A cysteine lies partway along a strand of the target, an ArsR family transcriptional regulator from Pseudomonadota, with a leucine and a valine just before it and an arginine, a serine and an isoleucine just after. A 78-residue minibinder lays two helices against this strand and its surroundings. The structures and binding effects described here all come from computation, and none has been measured.

The target sequence, which may be one domain of the protein: MDGVLQYLRSHGQGFDTEIAAAIGMPIEKVRRQLADLSADGDVLVCRSIQFKEGQPVEAMLCRVSGYIPPASPGRKPKR

The starting binder: SEEMARRLIRIIIELIEQLRRFKIKLGRLEELLEILQEEGDEEMFEIVATPAQDTRAMIAYLYRQIRQLIERLEELIQ

Each variant is made from the best design so far, called the reference, and compared with it. At first, the reference is the starting binder.

Does F to V at position 22 bring about stronger binding than that of the reference? No, predicted binding weakens. On the binder's first helix, F22 rests against the target's L44. Valine may be too short to cover that leucine, but the variant has no reliable modelled pose in which to check.

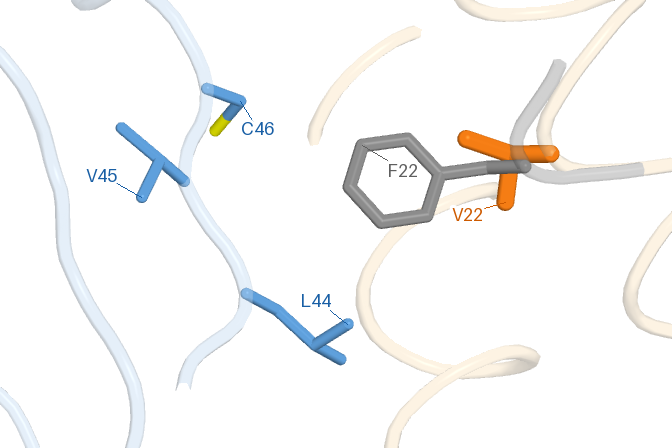
F to V at position 22, overlaid on the reference pose near target L44, V45 and C46, with the old side chain gray, the new one orange and the target's residues blue. Each close-up shows one of several predicted models, with close polar atoms joined by dashes; a bond that most other predictions lack is treated as absent in the text.

In which direction do Q to F at position 18 and I to F at position 35 push binding? Downward, by prediction. Both lie on the first helix, where Q18 hydrogen-bonds to the backbone of target V45 and R47 and touches C46, while I35 has no lasting target contact. A phenylalanine side chain cannot make those bonds, but the pose is uncertain and either mutation could be responsible.

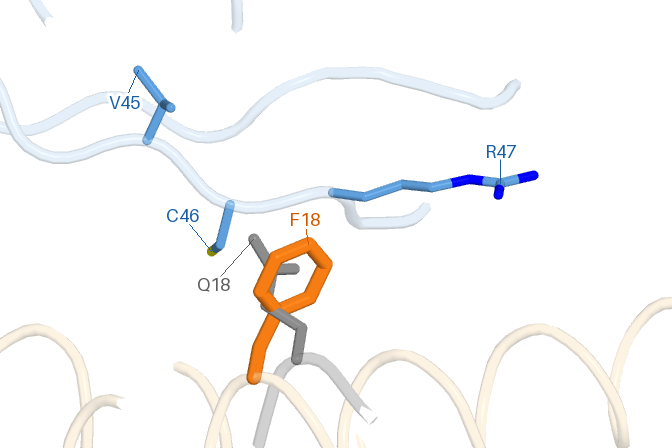
Q to F at position 18, beside target V45, C46 and R47.

Is A to V at position 57 an upgrade over the reference? Yes, it is a predicted upgrade. On the second helix, A57 only grazes target R63, whereas valine packs against it, and binder P51 gains contact with target I68. An arginine has a hydrocarbon stem beneath its charged tip, which the larger valine probably covers better. This variant becomes the reference.

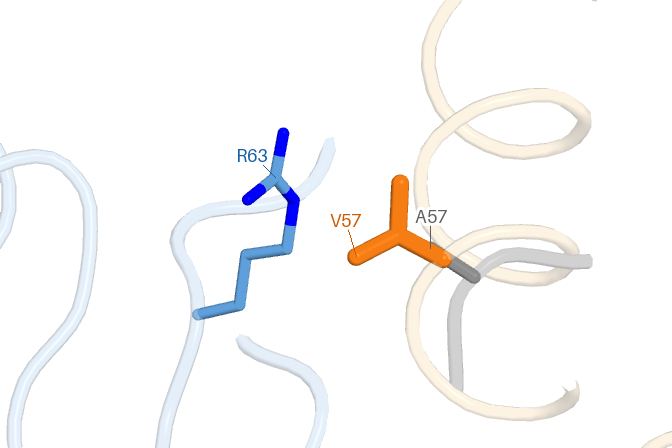
A to V at position 57, beside target R63.

True or false: the variant with P to S at position 51 and M to Q at position 58 binds less tightly than the reference. False; computed binding is roughly equal. On the second helix, serine gives up the proline's packing on target G66 and I68. Glutamine trades the methionine's contacts with target L44, V45, C46, L61 and R63 for a hydrogen bond to the V45 backbone. Binder Q18 and F22 also lose contacts, while M4 and D54 gain some. Gains may offset losses, and neither mutation is kept.

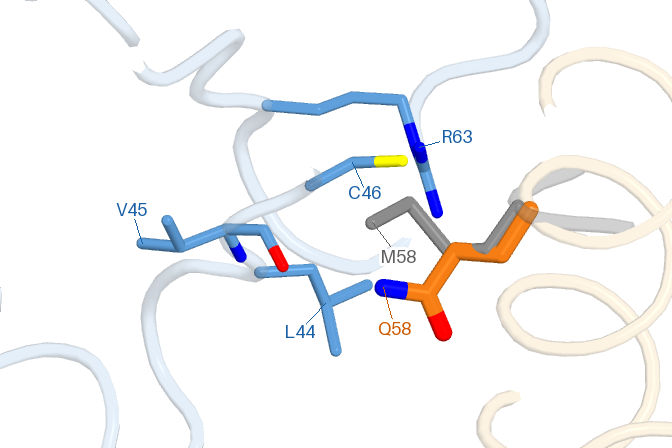
M to Q at position 58, with the old binder overlaid on the new pose near target L44, V45, C46 and R63.

Does L to P at position 29 strengthen binding? No; predicted binding matches the reference. The first-helix leucine touches target I68 and the proline does not. Binder P51 also leaves I68, while K25 settles against target L44. Packing on I68 thus seems dispensable, and even proline, which usually strains a helix, is tolerated here. The reference stands.

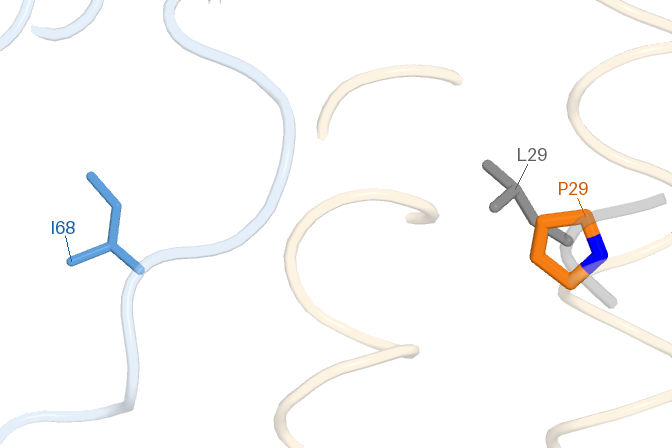
L to P at position 29, beside target I68.

Which way does K to V at position 25 push binding? Downward, in the prediction. This first-helix lysine merely brushes target L44 and I68, and valine makes no steady contact. More is lost elsewhere: binder Q18's bond to the target V45 backbone, F22's packing on target L44 and P51's on target I68. Valine branches close to the backbone and suits helices poorly, so it may unsettle its neighbors.

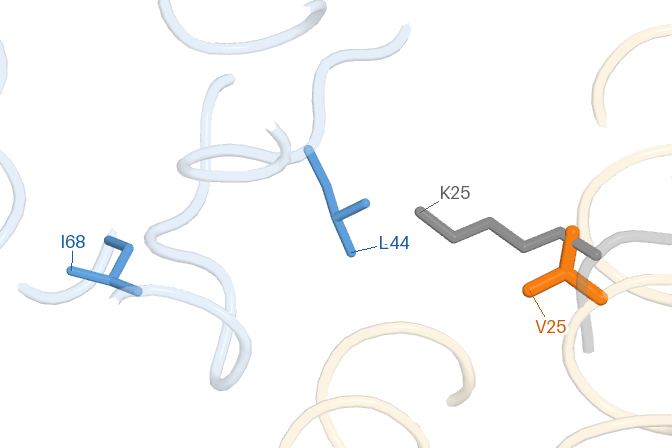
K to V at position 25, near target L44 and I68.

Are Q to G at position 18 and M to R at position 44 an upgrade? No, they are a predicted sideways move and are not kept. Glycine drops the glutamine's bonds to the target backbone and its contact with C46. On the second helix, arginine loses the methionine's faint touch on target P69, while on the first, K25 gains packing on target L44. Unless something compensates, the Q18 bonds matter less than their appearance suggests.

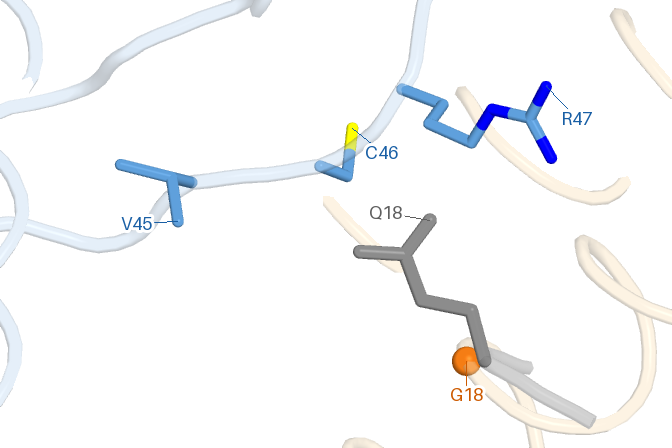
Q to G at position 18, beside target V45, C46 and R47.

True or false: the variant with Q to E at position 18 and R to K at position 72 binds less tightly than the reference. False; it is predicted to bind more tightly. Glutamate stays against target C46, though this model lacks the glutamine's backbone bonds. On the second helix, lysine packs on target F51 as arginine did. A negative charge near target R47 could be favorable, but no new salt bridge appears and neither mutation can be credited alone. Both enter the reference.

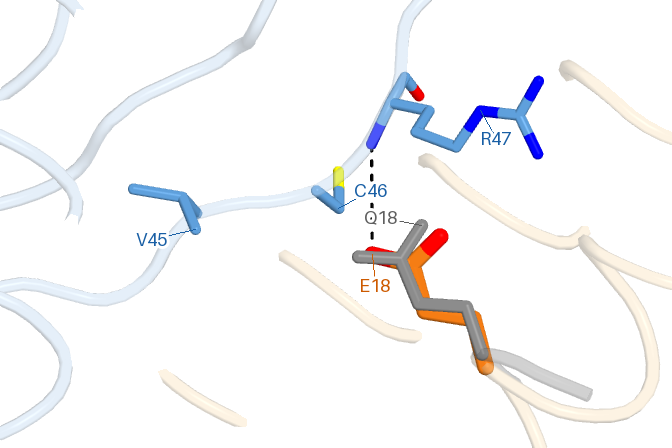
Q to E at position 18, beside target V45, C46 and R47.

Do L to M at position 62 and Q to S at position 65 bring about stronger binding? No, computed binding weakens. In the second helix, methionine keeps the leucine's contact with target C46. Serine, however, hardly reaches target S48 and I49, where glutamine packed on the former and bonded to the backbone of the latter. Binder Y61 also loses its hold on target C46 and S48, although M58 gains contact with target L61. Serine's short reach is a plausible cause, but the mutations are not tested separately.

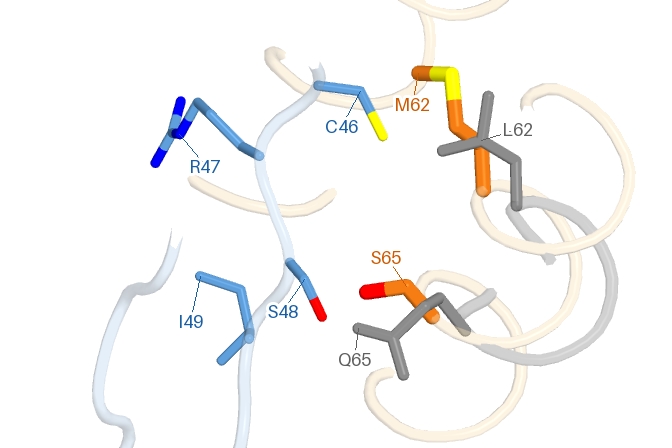
Q to S at position 65 and L to M at position 62, along target C46, R47, S48 and I49.

In which direction does F to Y at position 22 push binding? Sharply downward, by prediction. The reference's phenylalanine packs on target L44 and C46, and tyrosine exchanges that packing for a hydrogen bond to the target V45 backbone. Satisfying the hydroxyl may draw the ring off its nonpolar seat. Together with the valine result, this suggests that the position needs both bulk and a nonpolar tip.

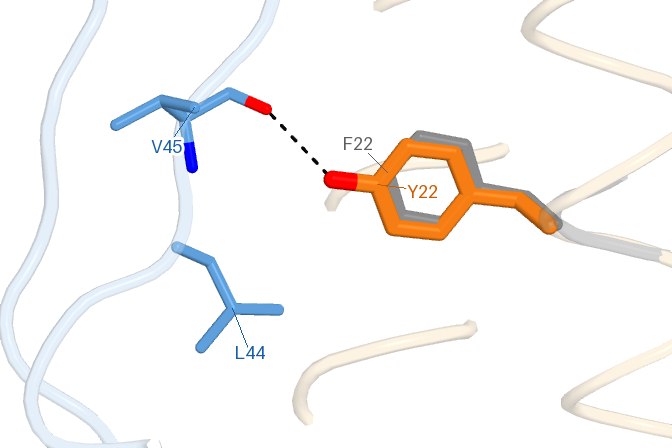
F to Y at position 22, with the old binder overlaid on the new pose near target L44 and V45.

Is K to F at position 72 an upgrade? No, it is a predicted downgrade. Both side chains pack on target F51, so the contacts do not explain the loss. Pairing one aromatic ring with another is no guarantee of a gain, and this spot near the binder's end may prefer a flexible, charged residue.

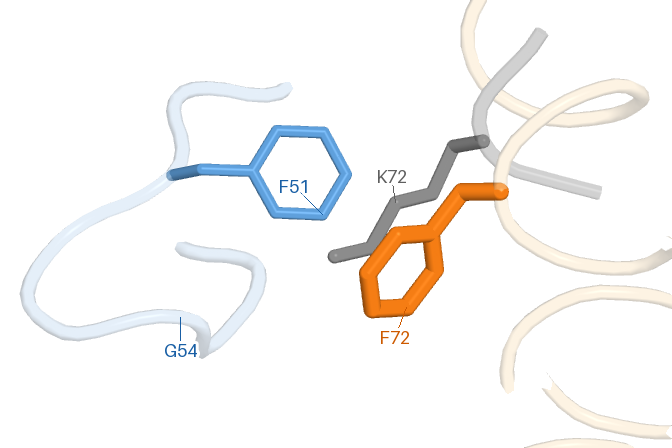
K to F at position 72, near target F51 and G54.

True or false: the variant with L to F at position 15 binds less tightly than the reference. True, it is expected to bind less tightly. The first-helix leucine lies against target R47, and phenylalanine reaches I49 as well, but the whole binder shifts. Its D54 gains contacts with target L44 and S65, while its E18, F22 and P51 come off target C46, L44 and G66, respectively. The ring appears too bulky to fit without displacing other residues.

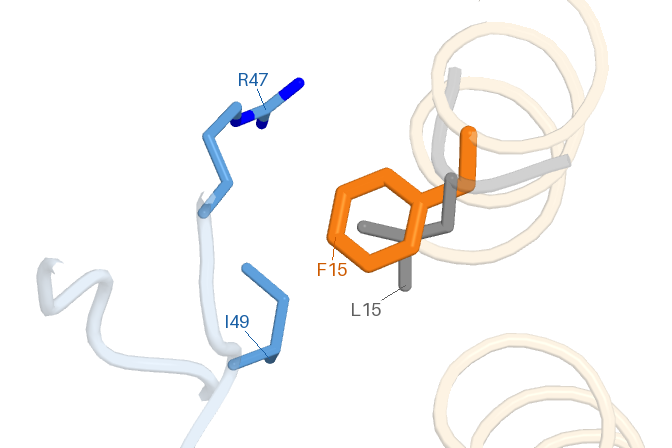
L to F at position 15, beside target R47 and I49.

Does I to Y at position 11 bring about stronger binding than that of the reference? Yes, stronger binding is predicted. One helical turn before position 15, isoleucine touches only target I49. Tyrosine keeps that contact and extends to target P56 and E58, while binder E18 gains packing on target R47. There seems to be room here for a ring, whose flat face suits a proline and whose polar tip can lie near a glutamate. This variant becomes the reference.

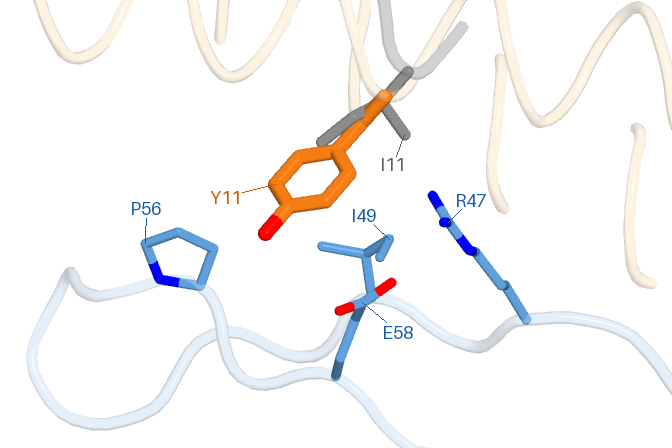
I to Y at position 11, among target R47, I49, P56 and E58.

Which way does I to N at position 47 push binding? Nowhere; predicted binding stays put. The second-helix isoleucine packs on Y67 in a target loop, which the polar asparagine only skims. That hydrophobic contact probably contributes little, and the reference is unchanged.

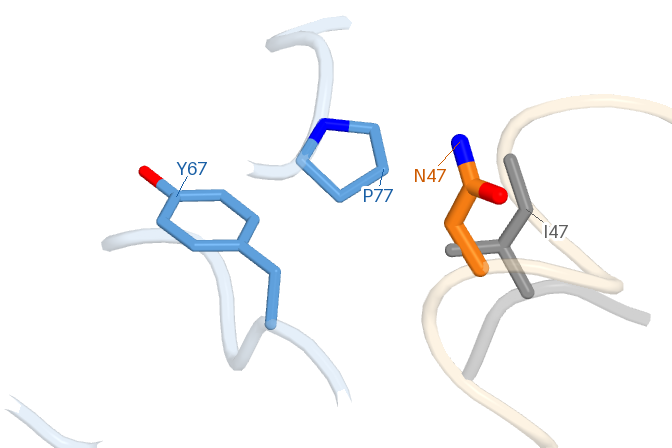
I to N at position 47, near target Y67 and P77.

Is K to Q at position 25 an upgrade? No, it is a computed sideways move and is not kept. Glutamine packs on target I68, which lysine only brushed. Binder Y11 gains a hydrogen bond to target E58, and R28 bonds to the target P69 backbone, but binder I47 and V48 lose their packing on Y67 and P69. Unlike valine, glutamine is long and comfortable in a helix, which may be why it can stand in for lysine.

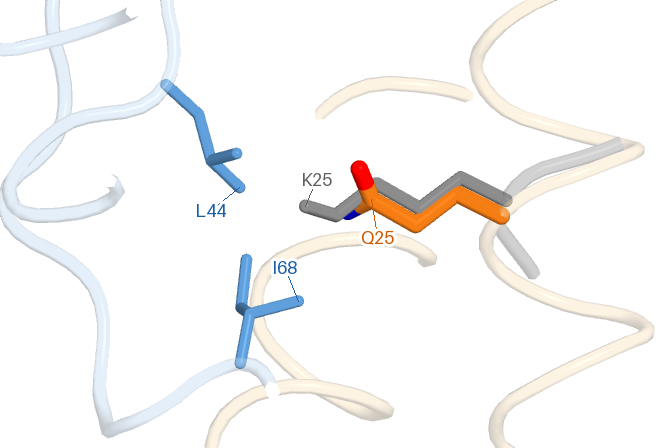
K to Q at position 25, near target L44 and I68.

True or false: the variant with Y to A at position 61 binds less tightly than the reference. True, it is predicted to bind far less tightly. From the second helix, the tyrosine covers target C46, S48 and L61 and hydrogen-bonds to S48. Alanine keeps just a faint contact with L61, and binder F22, I47 and V48 lose packing too. New contacts from binder D54, V57 and Q65, including a Q65 bond to target S48, do not make up for this. The tyrosine appears to anchor the middle of the interface.

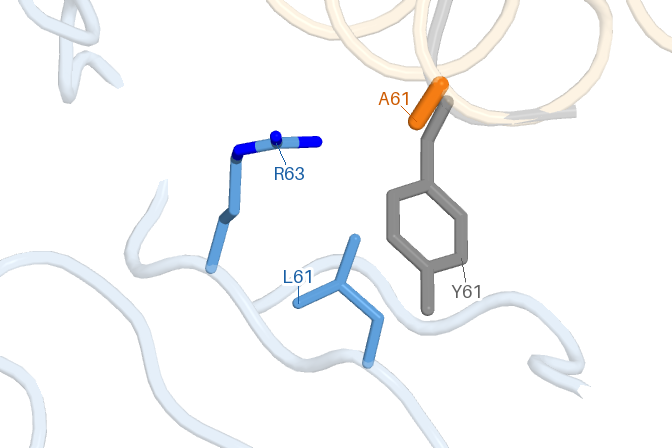
Y to A at position 61, with the old binder overlaid on the new pose near target L61 and R63.

Does L to D at position 32 strengthen binding? No; predicted binding matches the reference. The first-helix leucine scarcely meets target P69. Aspartate lies against target R75 instead, and binder V48 loses contact with P69. The opposite charges form no modelled salt bridge, and exchanging these loop contacts seems to matter little. The mutation is not kept.

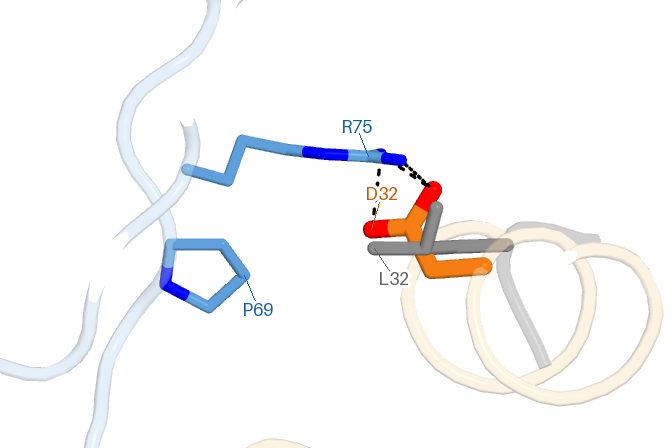
L to D at position 32, near target P69 and R75.

The best design overall carries I to Y at position 11, Q to E at position 18, A to V at position 57 and R to K at position 72. It is predicted to bind far better than the starting binder, and its interface is modelled with confidence.

Its sequence: SEEMARRLIRYIIELIEELRRFKIKLGRLEELLEILQEEGDEEMFEIVATPAQDTRVMIAYLYRQIRQLIEKLEELIQ

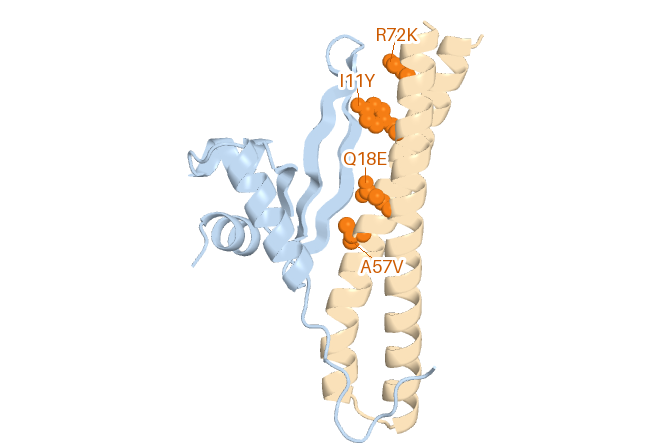
The whole final complex, with the target pale blue, the binder pale orange and the side chains that differ from the start as orange spheres.

The predictions favor a binder that covers the target strand from L44 to F51 with closely fitted side chains. The clearest needs are at binder position 61, a tyrosine that spans target C46, S48 and L61 and bonds to S48, and at position 22, a large nonpolar ring against target L44. They also favor tyrosine at binder position 11 to reach target I49, P56 and E58, a compact leucine at 15 against target R47, and valine at 57 against target R63.

Binder E18 and K72 are favored as a pair, and in the final model E18 packs on target C46 and R47 and bonds to the R47 backbone. Binder L62 and Q65 are likewise best kept together, with the glutamine reaching the target I49 backbone. Salt bridges from binder E14, D54 and E39 to target R47, R63 and R75, respectively, appear in the model but are untested by mutation.

The predictions argue against shrinking binder position 61 or 22, adding a hydroxyl at 22, and placing phenylalanine at 15 or 72. Position 25 accepts a long polar side chain but not valine. Binder positions 29, 32 and 47, which face the target's loop from Y67 onward, accept the substitutions tried with little predicted effect, so the fit along the strands deserves attention first.